Changing a minibinder against a Kingdonia uniflora leucine-rich repeat protein

The target is the leucine-rich repeat-containing N-terminal plant-type domain-containing protein of Kingdonia uniflora.

Target sequence: MVYLPFFILLCTGTAATFGNMSDRLALIAFKEKITPDPLGVMSSWNDSVHFCNWTGATCSDVHRERIMFLELQSLKLVSSISPSIGNLTFLIGINLESNGFSGEIPQEFGRLLRLQHLNLSDNSLDVGGGNRFTGSIPVSFSNASGLQKLDLSSNNFTGLLPVELGTLRGLYILNLEYNQLGSGSEEANDLNVISFGQLC

Starting binder sequence: SKLEEFAEKLKEELESIDPNAKVDVKVEYEDDDDDSSSKIPILSIFVEGPEDVLPEIVPLIIIRLALLPSPNLRFRIRIEDI

Structure prediction before any mutation:
């Protein structure tokens, strides 16, 4: 264990036999961002319970021990979203609706090539680092080409709507209500990233 | 206003894709929290339609908004199936 698996854990491109361990580690990193958890929901996320039986986690029947759904809606969780979410590559659905998630949407969501449903509505998500040139909504969502339903409503998103969302051919539910998307500031509009992608 | 003309033309364009889709595109104004003497224009886009048509509608909305040069404009967008 010390010699070969140790090096595999330090390198990218791990073999398929380490896929479920990668999911477990990513979920642990996600849990570590959560403070507080007043309903004690994350108490099931411990070593005595397999992560496929953790509250909110649903694993694949086909791809054994790979998480397909992460559903933690309306649990009064206060957290940022860990970039480790991008390591959960078998995710089909994520629902974090109606919590206290804050900070930015990690670019690593673009690694989730199987993602179809994403609900982050009714949180406190925003631009994070003040990136006025790209806005709050990451362009990397266009890499999640299977996306069908996207709900980002009722957050603090600002800045430009990335034109690359228009390349998502399966997207048929889109809710961006109750944010501050659009113009933002005069300087952001003048440097509108959409200008390189002004497709008619 | 030019924004209201844009909204009307966008509504017509979206309706032309599928006449069975429910389309509402309108301009609303809300008070600016930072300046009580001014209003912030909000372009509200609502589409409810058949699941097989909506993937055609979403990119069109995004592209038309990308071409709209209107500083200090806010968007409200909701696109859903029947």
């Amino acid at each position: 264990m010390v010699y070969l698996p140790f090096f595999i854990l330090l390198c990218t491109g791990t073999a398929a036999t380490f896929g479920n361990m990668s999911d477990r580690l990513a979920l642990i990193a996600f849990k570590e961002k959560i403070t507080p958890d007043p309903l004690g929901v994350m108490s099931s996320w411990n070593d005595s319970v397999h992560f496929c039986n953790w509250t909110g986690a649903t694993c694949s029947d086909v791809h054994r021990e790979r998480i397909m759904f992460l559903e933690l809606q309306s649990l009064k969780l206060v957290s940022s979203i860990s970039p480790s979410i991008g390591n959960l590559t078998f995710l089909i659905g994520i629902n974090l609706e109606s919590n206290g998630f804050s900070g930015e949407i990690p670019q690593e969501f673009g690694r989730l090539l199987r993602l179809q449903h994403l609900n982050l509505s009714d949180n406190s998500l925003d631009v994070g680092g003040g990136n006025r040139f790209t806005g709050s909504i990451p362009v990397s969502f266009s890499n999640a080409s299977g996306l069908q339903k996207l709900d980002l409503s009722s957050n603090n998103f600002t800045g430009l709507l990335p034109v690359e969302l228009g390349t998502l051919r399966g997207l048929y539910i889109l809710n961006l209500e109750y944010n501050q998307l659009g113009s933002g500031s005069e300087e952001a509009n003048d440097l509108n990233v959409i200008s390189f992608g002004q497709l008619c | 206003s030019k924004l209201e003309e844009f909204a009307e033309k966008l509504k017509e364009e979206l309706e032309s894709i599928d006449p069975n889709a429910k389309v509402d595109v309108k301009v609303e104004y809300e008070d600016d929290d930072d300046d009580s003497s001014s209003k912030i224009p909000i372009l509200s886009i609502f589409v409810e339609g058949p699941e097989d048509v909506l993937p055609e509608i979403v990119p069109l909305i995004i592209i038309r908004l990308a071409l709209l040069p209107s500083p200090n404009l806010r968007f409200r967008i909701r696109i859903e199936d029947i």

All structures and binding outcomes described here come from computation, not from measurement.

Round 1. The starting binder, our first template, receives p.Val58Leu and p.Arg78Glu. Val58, in helix 2, rests against target Leu171; Arg78, in strand 3, lies against target Asn175 and forms a salt bridge with Glu177. Predicted binding is greatly reduced, and the template stays. The variant cannot be placed reliably. Glu78 may repel target Glu177, or leucine may fit poorly at 58; the pair cannot be separated.

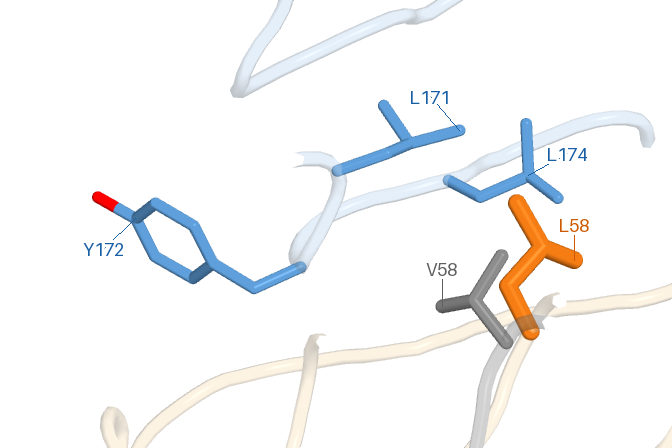
The p.Val58Leu change overlaid on the template's pose near target Leu171, Tyr172 and Leu174, with the old side chain gray, the new one orange and target residues blue. These views use one predicted model apiece and draw its polar contacts as dashes; the text follows the consensus of the predictions, so the two can differ.

Round 2. The change p.Pro69Ile replaces a loop proline that has no lasting contact with the target. It is predicted to be very harmful and is dropped. No dependable pose emerges. Contacts do not explain this, but proline restricts the backbone and may hold the loop between helix 2 and strand 3 in shape.

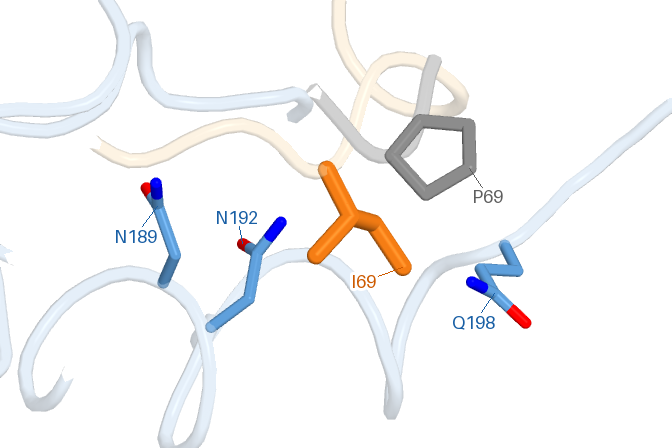
The p.Pro69Ile change overlaid on the template's pose, with target Asn189, Asn192 and Gln198.

Round 3. Next come p.Arg76Ser and p.Ile82Gln. Arg76, in strand 3, leans on target Glu177 and Tyr178, while the terminal Ile82 has no steady partner. Predicted affinity increases, and this becomes the template. Ser76 only grazes target Glu177, Gln82 stays free, and binder Phe75 gains side contact with target Leu181. A smaller residue at 76 may let the strand settle, though either change could be responsible.

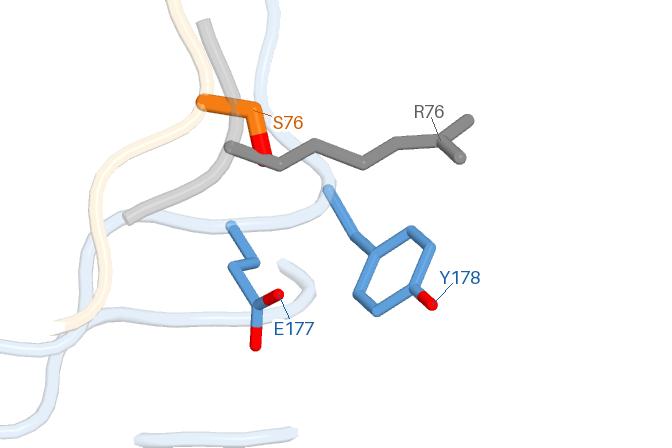
The p.Arg76Ser change, with target Glu177 and Tyr178.

Round 4. Helix 2 takes p.Glu51Ile and p.Ile62His. In the starting complex, Glu51 touches and hydrogen-bonds to target Tyr172, and Ile62 sits against target Val163, Leu165 and Gly166. The variant is far less likely to bind, by the model, and is discarded. Its placement is uncertain. A polar histidine plausibly suits that greasy patch badly, although the change at 51 may contribute.

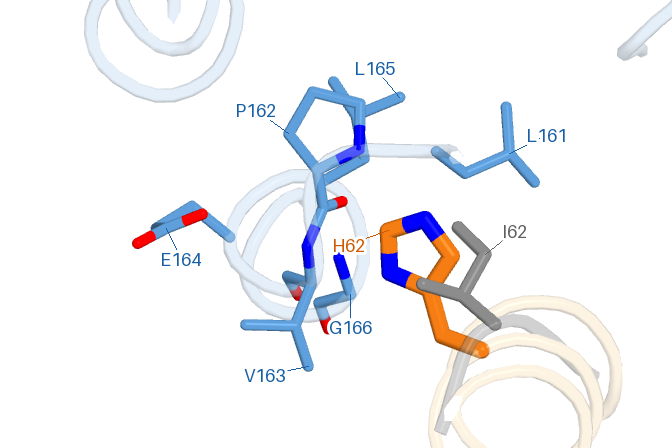
The p.Ile62His change overlaid on the template's pose, with target Leu161 through Gly166.

Round 5. This round pairs p.Val58Met with p.Leu67Asp, both in helix 2. Val58 now touches target Leu171 and Tyr172; Leu67 makes no regular target contact. The result is a much poorer predicted binder, so the template holds. The pose moves, Met58 meets target Leu171 and Leu174, and binder Ala66 leaves target Val163. The long methionine may displace the helix, or aspartate may disturb the binder's own fold.

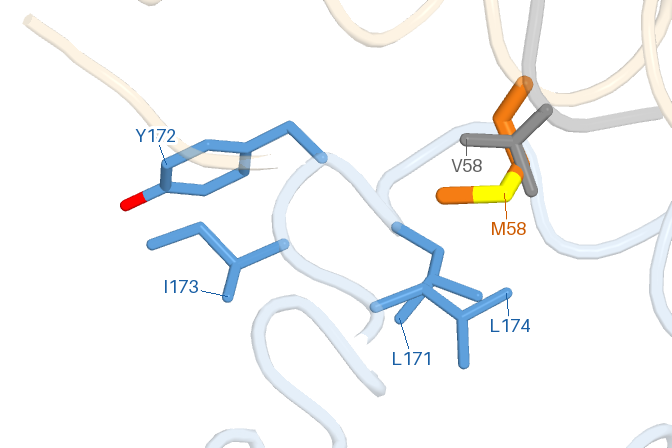
The p.Val58Met change, with target Leu171 through Leu174.

Round 6. In strand 2, p.Lys39Leu alters a residue with no steady target contact. Predicted binding is essentially unchanged, and the template is retained. Leu39 does not engage the target either, which probably explains the indifference. Binder Arg74 and Phe75 lose side contacts with target Gln180 and Leu181, respectively, at no evident cost.

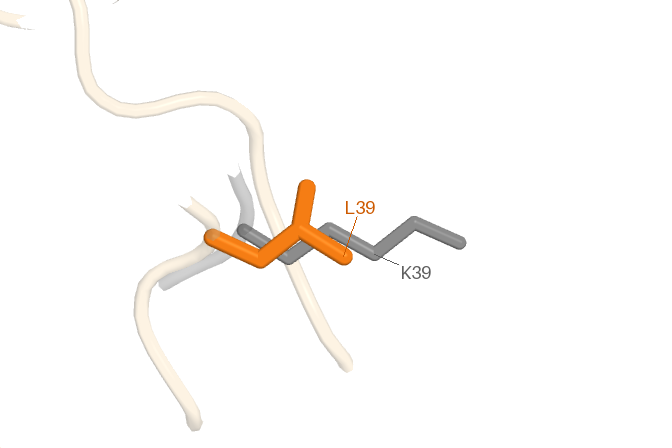
The p.Lys39Leu change, with the old binder overlaid on the new pose and no target residue near enough to draw.

Round 7. The changes are p.Leu65Met and p.Ile77Pro. Leu65, in helix 2, just brushes target Leu161. Ile77, in strand 3, both touches target Leu176 and shares a backbone hydrogen bond with it. Predicted affinity decreases sharply, and neither change is kept. The model finds no trustworthy complex. Proline is the likelier culprit, since it lacks an amide hydrogen and disrupts strand pairing.

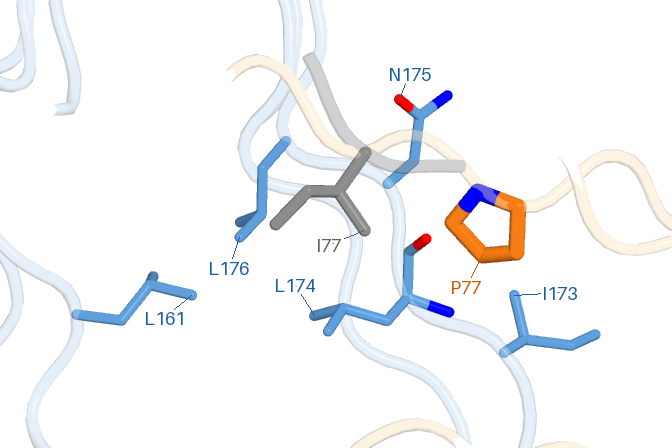
The p.Ile77Pro change overlaid on the template's pose, with target Leu161 and Ile173 through Leu176.

Round 8. Here p.Phe6Met accompanies p.Pro69Ala. Phe6, in helix 1, has no stable target contact, and Pro69 lightly touches target Asn189. The pair is predicted to be strongly harmful and is set aside. Neither new residue holds the target, and the binder shifts: its Ile62 trades target Val163 for Leu174, and its Phe75 loses side contact with target Leu181. As in round 2, the loop may need proline, though Phe6 could also support the fold.

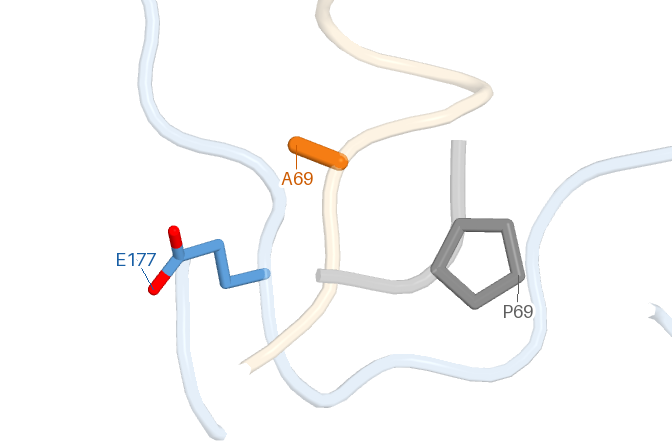
The p.Pro69Ala change, with the old binder overlaid on the new pose and target Glu177 drawn.

Round 9. The template receives p.Leu54Phe and p.Phe75Ile. Leu54, in helix 2, touches target Tyr172; Phe75 lies against target Leu181 and Gly182 and bonds to the Leu181 backbone. Predicted binding is markedly reduced, leaving the template in place. Ile75 keeps only the backbone bond, and Phe54 reaches target Leu171 as well as Tyr172. The pose shifts, and binder Glu51, Pro55 and Val58 each lose an interaction with that same pair. The bulky ring may pry the helix aside, or isoleucine may fill position 75 poorly.

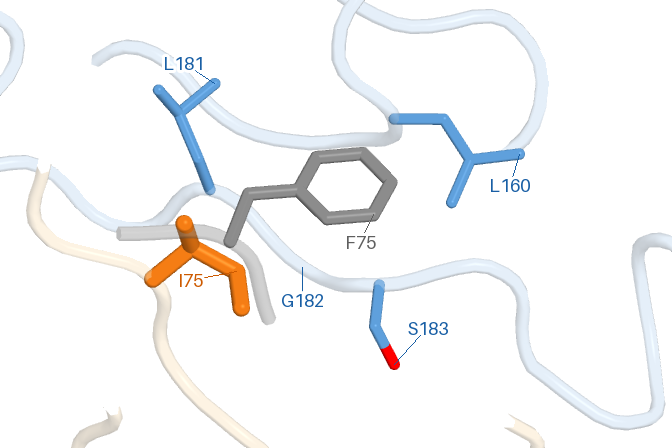
The p.Phe75Ile change, with target Leu160, Leu181, Gly182 and Ser183.

Round 10. A single change, p.Val58Ile, alters the residue facing target Leu171 and Tyr172. The variant is a better predicted binder and becomes the template. Ile58 keeps both contacts and adds target Leu174. Binder Phe75 gains target Leu161, while binder Ile62 and Ala66 lose target Gly166 and Val163, respectively. One extra carbon probably fills the hydrophobic site more fully while preserving valine's branch next to the backbone.

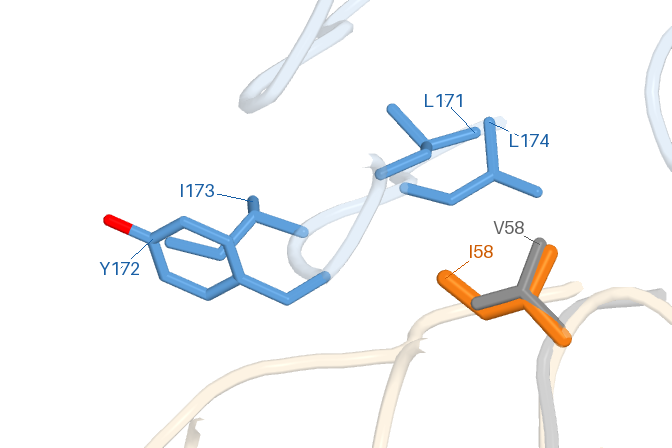
The p.Val58Ile change, with target Leu171 through Leu174.

Round 11. Now p.Leu54Met joins p.Ile79Glu. Leu54 rests on target Tyr172, and Ile79, in strand 3, meets target Leu174 through both close contact and a backbone hydrogen bond. By the model, binding becomes much less likely, and the changes are dropped. No reliable pose is found. Burying a charge against leucine is probably costly, though Met54 is not tested alone.

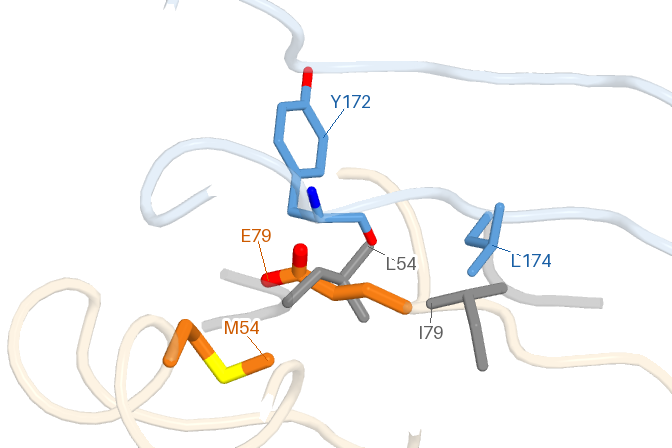
The p.Ile79Glu and p.Leu54Met changes, with target Tyr172 and Leu174.

Round 12. This round combines p.Pro55Lys and p.Leu73Tyr. Pro55, in helix 2, touches target Tyr172; the loop residue Leu73 only skims target Leu181 and Gly182. Predicted binding is improved, and both changes enter the template. Lys55 spans target Gly170 and Tyr172, while Tyr73 lies against target Ser183 and forms a backbone hydrogen bond with it. Binder Ile62 and Ala66 recover the contacts lost in round 10. Lysine's reach or a better anchored loop could explain the gain.

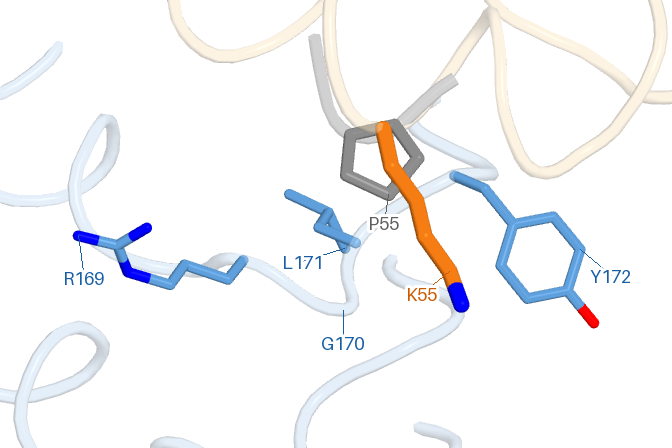
The p.Pro55Lys change, with target Arg169 through Tyr172.

Round 13. With p.Glu51Ala and p.Arg78Val, two charges are removed. In this template, Glu51 simply touches target Tyr172, and Arg78 touches target Glu177. The pair is predicted to be harmless but brings no gain, so it is not adopted. Ala51 and Val78 keep the same partners, suggesting that neither charge is essential here.

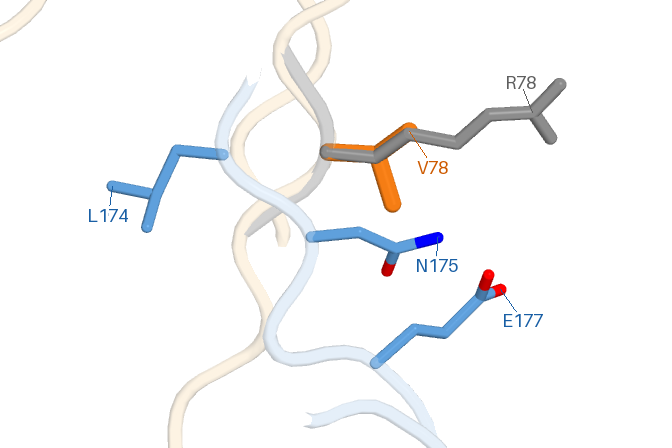
The p.Arg78Val change, with target Leu174, Asn175 and Glu177.

Round 14. The changes p.Asn72Leu and p.Glu80Ser fall in the loop and strand 3. Asn72 grazes target Ser183, and Glu80 grazes target Tyr172 and Ile173. Predicted affinity stays about level, as does the template's sequence. Leu72 picks up target Gly184 and Ser80 remains marginal, while binder Ile79 and Asp81 lose side contacts with target Leu174 and Tyr172. The gains and losses may offset each other.

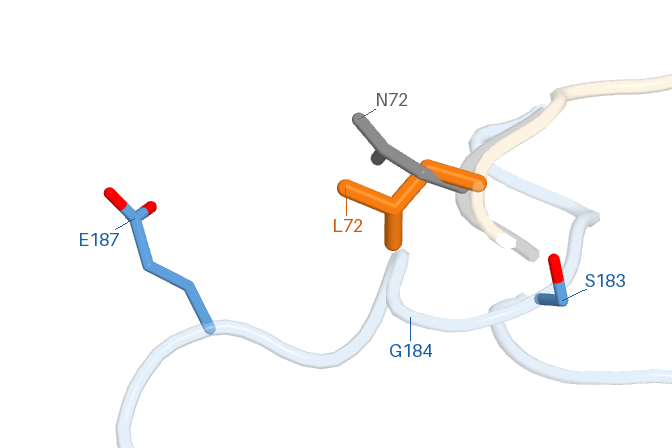
The p.Asn72Leu change, with target Ser183, Gly184 and Glu187.

Round 15. On its own, p.Phe75Leu replaces the ring that touches target Leu160, Leu181 and Gly182. Predicted binding is practically unchanged, and Phe75 stays. Leu75 keeps the backbone bond and side contact with target Leu181. Binder Tyr73 takes over target Gly182, and binder Ile77 adds a backbone bond to target Glu177. An aromatic ring thus seems optional, perhaps because its neighbors compensate.

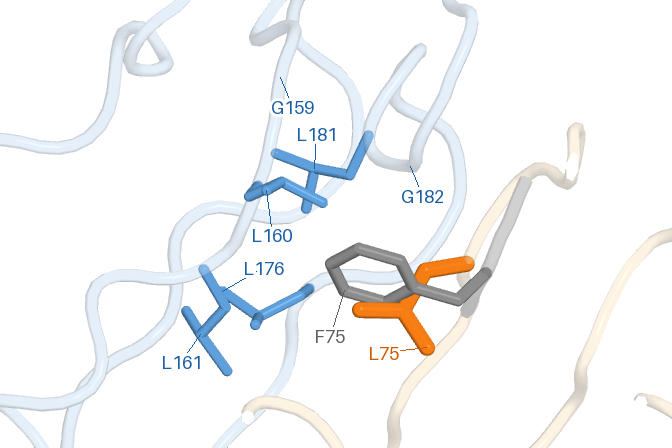
The p.Phe75Leu change, with target Leu160, Leu161, Leu176, Leu181 and Gly182.

Round 16. The template takes p.Ile58Thr and p.Glu80Met. Ile58 touches target Leu171, Tyr172 and Leu174, and Glu80 has only glancing contact with target Tyr172 and Ile173. The variant is about as likely to bind, by the model, and is not carried forward. Thr58 retains only target Leu171 but hydrogen-bonds to its backbone, binder Ile62 gains target Leu174, and Met80 brushes target Ile173. The new bond may repay the lost hydrophobic contact.

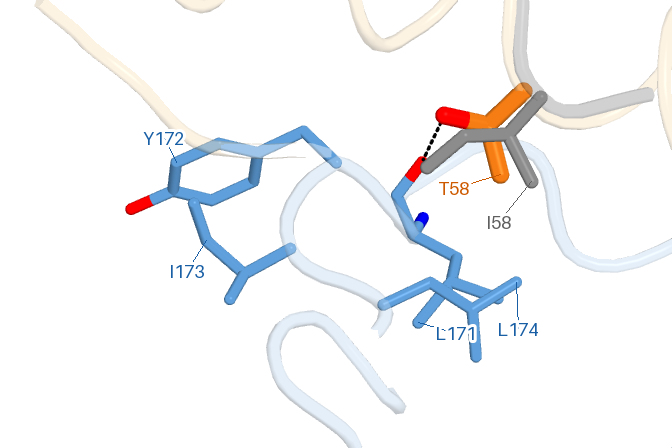
The p.Ile58Thr change, with target Leu171 through Leu174.

The best design is the template from round 12, carrying p.Pro55Lys, p.Val58Ile, p.Leu73Tyr, p.Arg76Ser and p.Ile82Gln. It is a far better predicted binder than the start, with a confidently modelled interface.

Final binder sequence: SKLEEFAEKLKEELESIDPNAKVDVKVEYEDDDDDSSSKIPILSIFVEGPEDVLKEIIPLIIIRLALLPSPNYRFSIRIEDQ

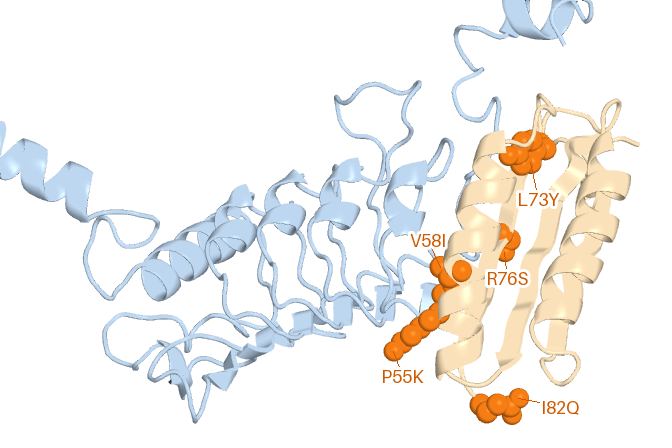
The whole final complex, with the target pale blue, the binder pale orange and side chains that differ from the start as orange spheres.

The predictions favor a binder that grips this target with a strand and a helix. Binder positions 73, 75, 77 and 79 make backbone hydrogen bonds with target Ser183, Leu181, Leu176 and Leu174. Hydrophobic side chains suit this leucine-rich surface: phenylalanine or leucine at 75, and isoleucine at 77 and 79. On the helix, Ile62 covers target Leu161, Val163, Leu165 and Gly166, and Leu54 meets target Tyr172. Position 58 appears to prefer branching next to the backbone, with isoleucine ahead of valine and threonine tolerated. Lys55 with Tyr73, and Ser76 with Gln82, are favored as pairs, while positions 39, 51, 72, 78 and 80 allow some variation.

The predictions argue most directly against replacing binder Pro69. With less certainty, because these changes come in pairs, they also disfavor proline at 77, polar or charged residues at 62 and 79, leucine or methionine at 58, phenylalanine or methionine at 54, isoleucine at 75, and a negative charge at 78 beside target Glu177.